# Designing a minibinder against an archaeal NAD(P)H-dependent oxidoreductase

The target is an archaeal NAD(P)H-dependent oxidoreductase, or possibly one domain of it: MASILIIAASDGNNLKLAEIIKEKGEEMGNQMSILDLCAVDFPLFTNARAKATETLEGLSEVMAQMAAVDSWFVVAPEYNGSFPSILNNTIAWLSREGDDFRDLFNSRKVGLGTHSGSDGIYVIVAMRQLFSYLGCNVLGRTLRTSYSKPANPDTIVAMLGELEK

The starting binder: SSFDADFSPEMQARLKELHQQFIDLGREYEKEAGPSSSPALDQAFEEKKQQFARENGLDEKEFDALEILVLMKMLGL

The two are predicted to dock like this:
Amino acid sequence: MASILIIAASDGNNLKLAEIIKEKGEEMGNQMSILDLCAVDFPLFTNARAKATETLEGLSEVMAQMAAVDSWFVVAPEYNGSFPSILNNTIAWLSREGDDFRDLFNSRKVGLGTHSGSDGIYVIVAMRQLFSYLGCNVLGRTLRTSYSKPANPDTIVAMLGELEK
Amino acid sequence: SSFDADFSPEMQARLKELHQQFIDLGREYEKEAGPSSSPALDQAFEEKKQQFARENGLDEKEFDALEILVLMKMLGL
């Protein structure tokens, strides 16, 4: 049917959330995969380190995985009113690659989600700004859940249905 | 899910009995966190999770399954 990559920006509940979304997307007949950014060991991006690094191990594989699918579902906790540093760091390395770094992002459909120890609205706003700036088509509907705020049961299915188009 | 395949019926029932107590623990954490959490609050909550697991005799795999069960409930699944 469609191919959807779930990008998890932490190794806690949001990785578990990614696994649950994966199972639901497979039940709907999609090819699902997970990119666990915490399993990717990219060094912190600096200008000096980038100049010193001809080939960053794993970067081409991450780029290939992100490019090989129709759409992304990004899940992340809210850290200090924003997304985790690993998300921005990964994108910093990605934006060095190719003739136009926007090729990976332009017109890419992206769904956003969070399980957060807070209401999660700041991380959703921050990620929307990031992916929209990069040229992605970010879904209006978002997945926010916490121990105090159950998600609408239709939300994952509705979002996956939009990502399939 | 692997929940049905990985655990005896007795353990499955026990995890379902514990899920509400764990949700209540998470809700107390969220009251302290307010509109945005911090690394210090997150670490304190991790310590309380570990204490909860110990008090209920859950090993790492069993506690991981409890967390997934709770997440599924929070998703309406």

All structures and changes in binding described here are computer predictions, not laboratory measurements.

Trial 1. With the starting binder as the template, the design that changes are made on and compared with, what does S38L/K49H/I68V/L75D do? Result: The variant is expected to be a much weaker binder, with no reliable placement on the target. Binder S38, K49 and I68 only graze the target, but L75, in helix 3, nestles among target L17, I20, L143, T145 and I156. A charged aspartate in this largely hydrophobic pocket is the likeliest cause.

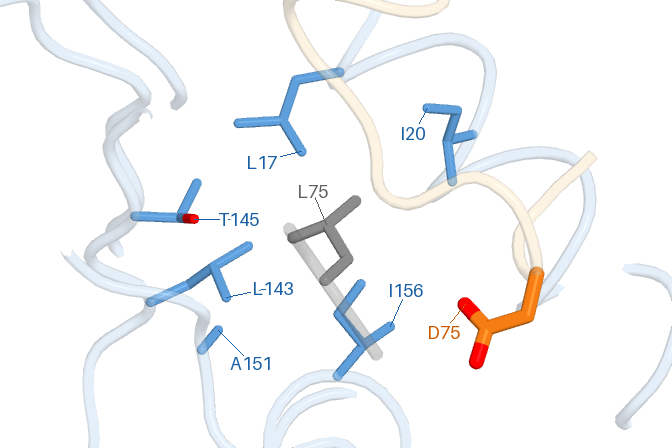
L75D laid onto the template's pose near target L17, I20, L143 and I156, with the old side chain gray, the new one orange and target residues blue. These views use one predicted model apiece and draw its polar contacts as dashes; the text goes by what most predictions agree on, which may be fewer bonds.

Trial 2. How does Y29M/F45I/M72L/L77E fare? Result: A weaker binder is expected, and the pose shifts. Binder L72 keeps methionine's contact with target I20 and adds A151 and P153, while I45 still meets target Y147. However, M29 gives up tyrosine's contact with target G117, and binder F22 and E30 lose packing against Y147 and S146, respectively. These losses may outweigh the gains.

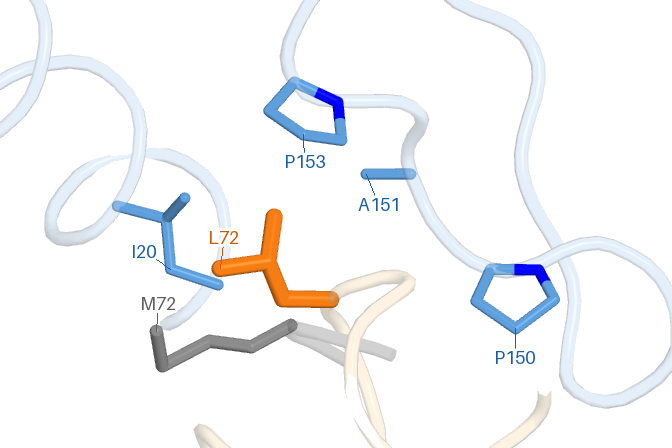
M72L beside target I20, A151 and P153.

Trial 3. What follows from S37G/L75A? Result: This pair is expected to make a weaker binder. Loop residue S37 had little contact to lose, whereas A75 no longer reaches the hydrophobic pocket, probably because alanine is too short. Binder R27 and E30 also lose hydrogen bonds to target Y147 and S146, respectively.

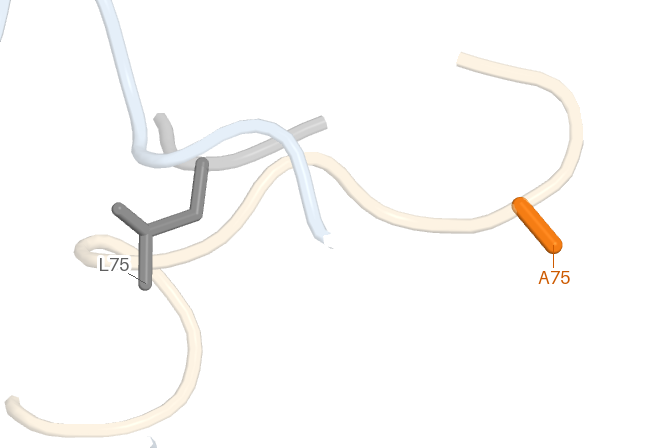
L75A, with the old binder laid onto the new pose and no target residue close enough to be drawn.

Trial 4. What about R27N/E30Q/L75M? Result: The variant is expected to be a weaker binder. In helix 1, binder E30 hydrogen-bonds to the side chains of target S146 and S148 and the backbone of Y147 and S148; Q30 keeps only the S148 backbone bond. A carboxylate probably suits this cluster of donors better than an amide. N27 still engages Y147 and S148, but M75 loses target L143 and T145, so the pocket may contribute too.

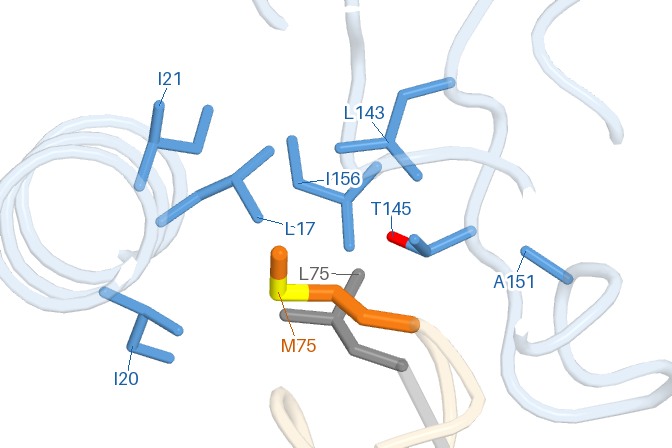
L75M among target L17, I20, L143, T145 and I156.

Trial 5. Where does I23V/R27A/S36K leave the design? Result: It is expected to be a weaker binder. Binder R27 lies against target Y147 and S148 and bonds to the Y147 backbone, whereas A27 hardly reaches them. K36 forfeits serine's hydrogen bonds to target E78 and G81, and position 23 stays marginal. Either loss could account for the decline.

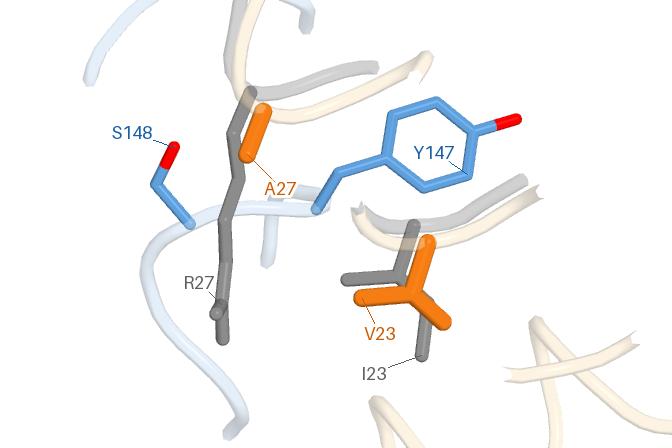
R27A and I23V near target Y147 and S148.

Trial 6. What happens with Y29F/I68W/V70M/M74L? Result: A much weaker binder is expected, and no dependable pose emerges. In the template, binder Y29 touches target G117, V70 and M74 rest against Y147, and I68 skims K16, E19 and I20. The larger W68 and M70 might crowd the face of helix 3, but neither is tested alone.

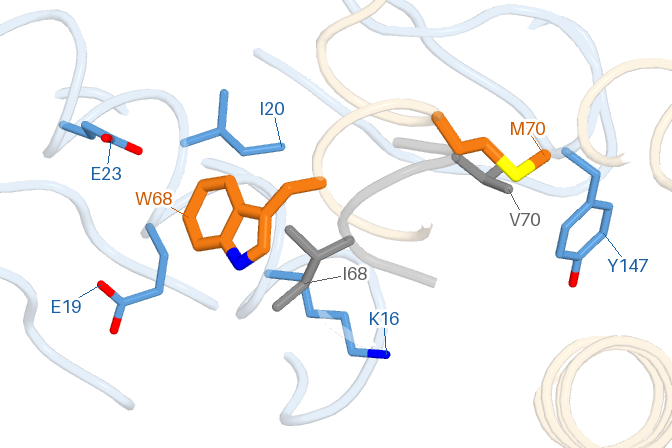
I68W and V70M near target K16, E19, I20 and Y147.

Trial 7. How does E30Q/F45V/M74H compare? Result: It is expected to be a much weaker binder, and cannot be placed with confidence. All three original residues contact target Y147. Altering the hydrogen bonding at 30, shrinking 45 in helix 2 and making 74 polar plausibly undermines that shared anchor.

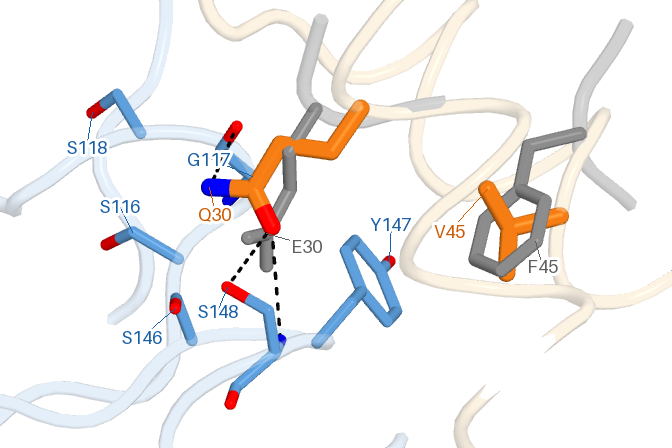
E30Q and F45V near target G117, S146, Y147 and S148.

Trial 8. What is the effect of R27M/G34D? Result: The variant is expected to bind about as well as the template, which is kept. Binder M27 loses the hydrogen bond to target Y147 but still lies against Y147 and S148, suggesting that packing matters more here than charge. D34 makes no lasting contact, while binder A33 and S36 pick up target G117 and N80, respectively.

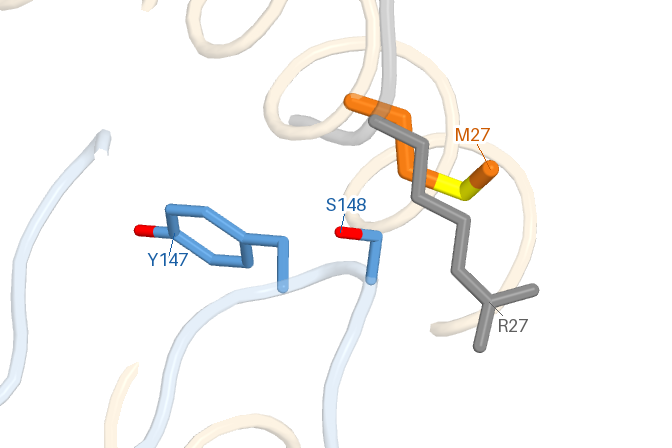
R27M beside target Y147 and S148.

Trial 9. What comes of Y29D/P39V/E67K/L77D? Result: A much weaker binder is expected, without a trustworthy pose. Binder E67, in helix 3, forms a salt bridge with target K16, so lysine there probably turns attraction into repulsion. Replacing Y29, which touches target G117, may add to the cost; P39 and L77 are peripheral.

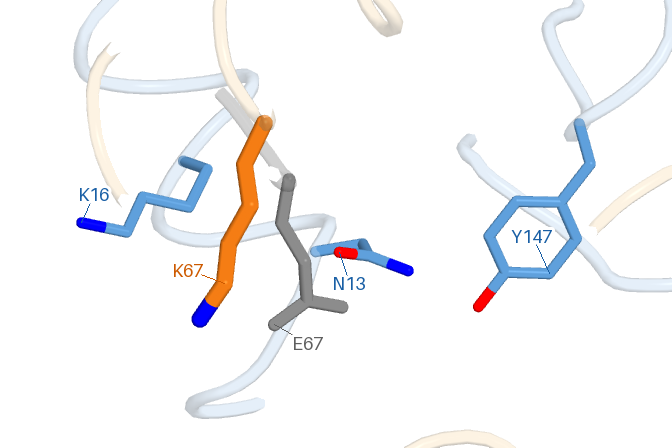
E67K near target N13, K16 and Y147.

Trial 10. How does P35G/D42E turn out? Result: The variant is expected to be a stronger binder and becomes the template. In helix 2, binder D42 only brushes target Y79, while E42, one carbon longer, rests against it and forms a hydrogen bond. Binder S37 gains contacts with target E78 and S118, perhaps because G35 frees the loop, though S36 loses its bond to G81. Both changes may contribute.

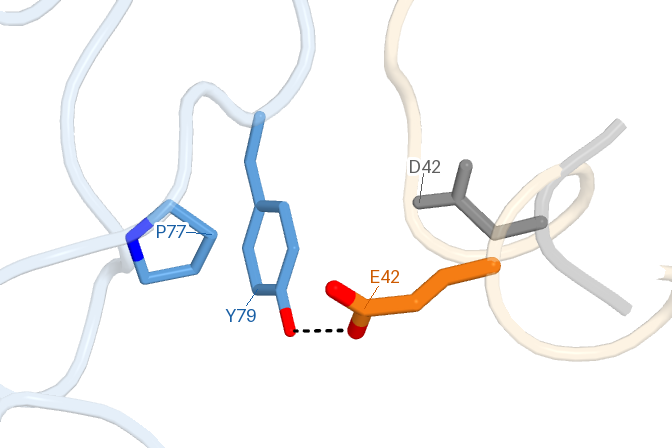
D42E beside target P77 and Y79.

Trial 11. What does R27E/S36K/S38E/F45Y do? Result: It is expected to be a much weaker binder. Binder E27 keeps touching target Y147 but loses the hydrogen bond and the S148 contact, and binder S37 loses target S118. Y45 still meets Y147, and positions 36 and 38 remain marginal. These modest differences do not fully explain so large a drop.

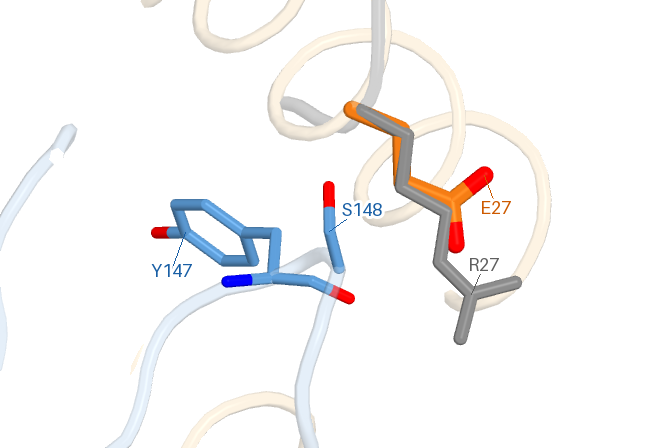
R27E beside target Y147 and S148.

Trial 12. And F22V/S36R/F45L/M74L? Result: A stronger binder is expected, and this becomes the template. Binder L74 keeps its backbone bonds to target T145 and A151 and its contact with Y147, and adds S146. L45 still meets Y147, V22 largely withdraws from it, and R36 stays marginal. Binder K49 switches its hydrogen bond from target N13 to Y147. Smaller side chains may fit better around this tyrosine, but no single change can be credited: M74L also appears in trial 6, with the opposite outcome.

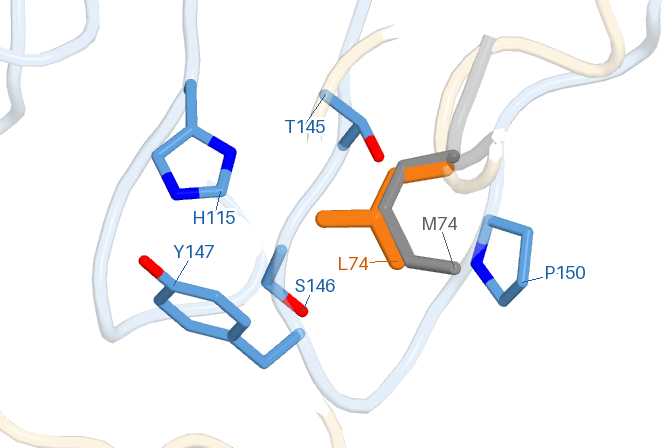
M74L near target T145, S146 and Y147.

Trial 13. How does S2K/R27K fare? Result: The variant is expected to be neither a stronger nor a weaker binder, so the template stays. Binder K2 finds no steady partner. K27, like methionine earlier, lies against target Y147 and S148 without arginine's hydrogen bond, again suggesting that the bond is dispensable.

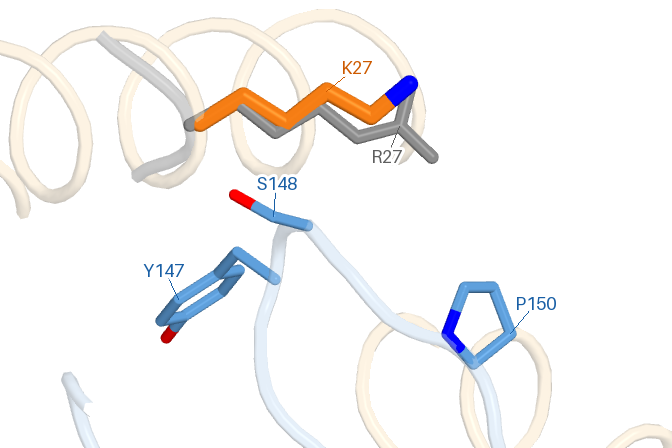
R27K beside target Y147 and S148.

Trial 14. What happens with E42L/K49R/L75I? Result: A much weaker binder is expected, with no reliable pose. Leucine cannot make binder E42's hydrogen bond to target Y79, arginine may not reproduce K49's bond to Y147, and isoleucine branches differently in the pocket that L75 fills. Any of these could be responsible.

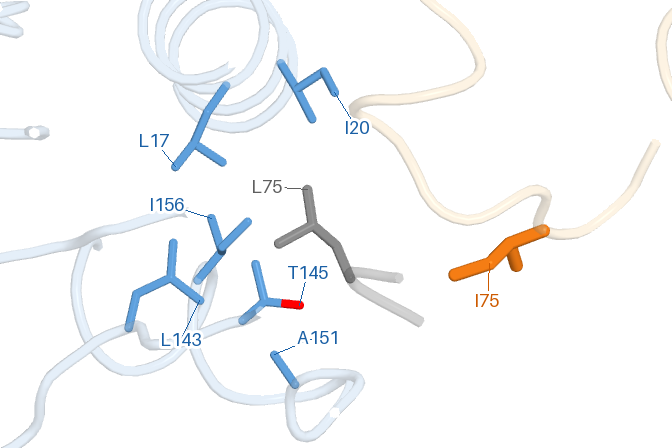
L75I laid onto the template's pose among target L17, I20, L143 and I156.

Trial 15. What about I23Y/I68E? Result: This pair is expected to make a much weaker binder. In the template, binder I68 now rests against target K16 and I20. E68 instead sits on a different patch, by target I121 and V125, with a salt bridge to R128. Y23 has no lasting contact, and binder E42 loses its bond to target Y79. The new salt bridge seems to reflect a displaced binder.

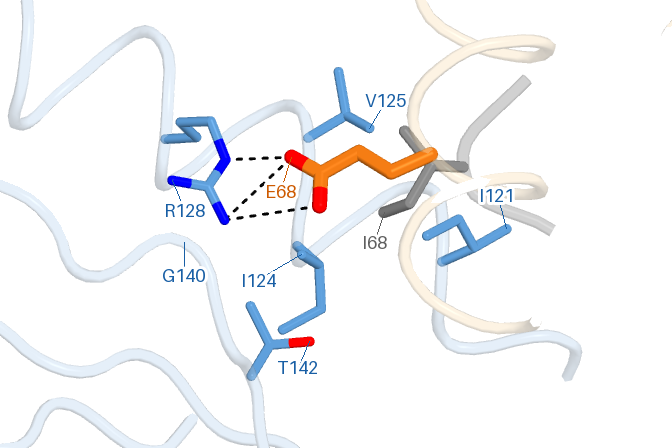
I68E near target I121, V125 and R128, with the old binder laid onto the new pose.

Trial 16. What follows from P39F/E42F/I68E? Result: The variant is expected to be a much weaker binder and has no dependable placement. Binder P39 and E42 both lie against target Y79, where phenylalanines add bulk and cannot supply E42's hydrogen bond. E68 again puts a charge near hydrophobic target I20, so both sites may suffer.

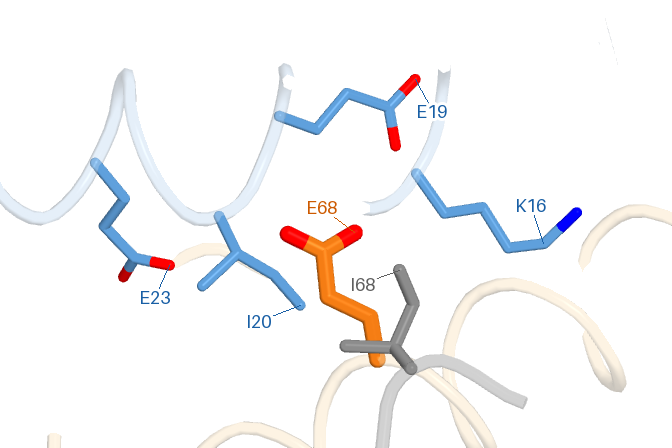
I68E laid onto the template's pose near target K16, E19 and I20.

Trial 17. How does S2K/H19S/L69R compare? Result: It is expected to be a stronger binder and becomes the template. Binder K2 forms a salt bridge with target E23, which serine did not, and neighbouring F3 settles against target E19, I20 and E23. Positions 19 and 69 make no steady contact before or after. Since K2 found no partner in trial 13, these other changes may help position the binder's N-terminus indirectly.

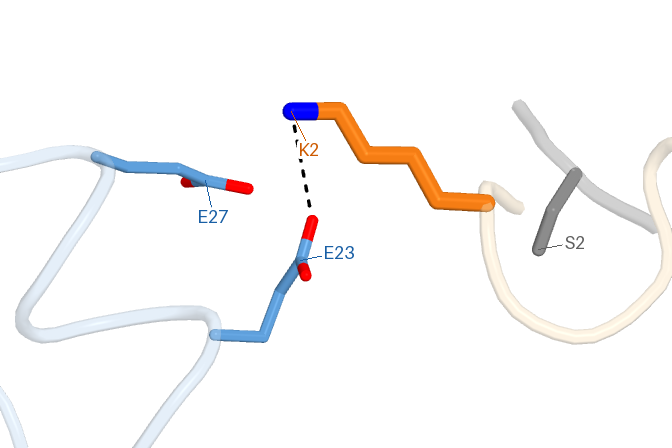
S2K near target E23 and E27.

The best design overall comes from trial 17 and carries P35G/D42E, F22V/S36R/F45L/M74L and S2K/H19S/L69R. It is expected to be a much stronger binder than the starting design, and its interface is predicted with confidence.

Its sequence is: SKFDADFSPEMQARLKELSQQVIDLGREYEKEAGGRSSPALEQALEEKKQQFARENGLDEKEFDALEIRVLMKLLGL

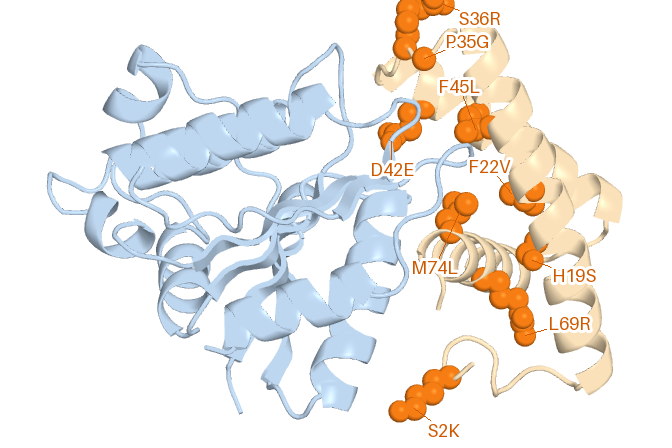
The final complex, with the target pale blue, the binder pale orange and side chains that differ from the start shown as orange spheres.

What does this target want from a binder? The predictions favor hydrophobic side chains on helix 3: leucine at 75 in the pocket of target L17, I20, L143 and I156, with binder I68, L71 and M72 covering I20. Around target Y147, they favor moderately sized nonpolar residues (binder L45, V70 and L74), a long arginine, lysine or methionine at 27, and lysine at 49.

The favored polar contacts are binder E30 with target S146 to S148, E42 with Y79, and S37 with the E78 and N80 backbone. Acidic binder residues at 64 and 67 pair with target K16, while K2, with F3 beside it, reaches target E23.

The predictions disfavor replacing L75 or E30, a charge at 68, a positive residue at 67, alanine or glutamate at 27, and hydrophobic residues at 42. Each of these was tried only alongside other changes, so these warnings remain inferences.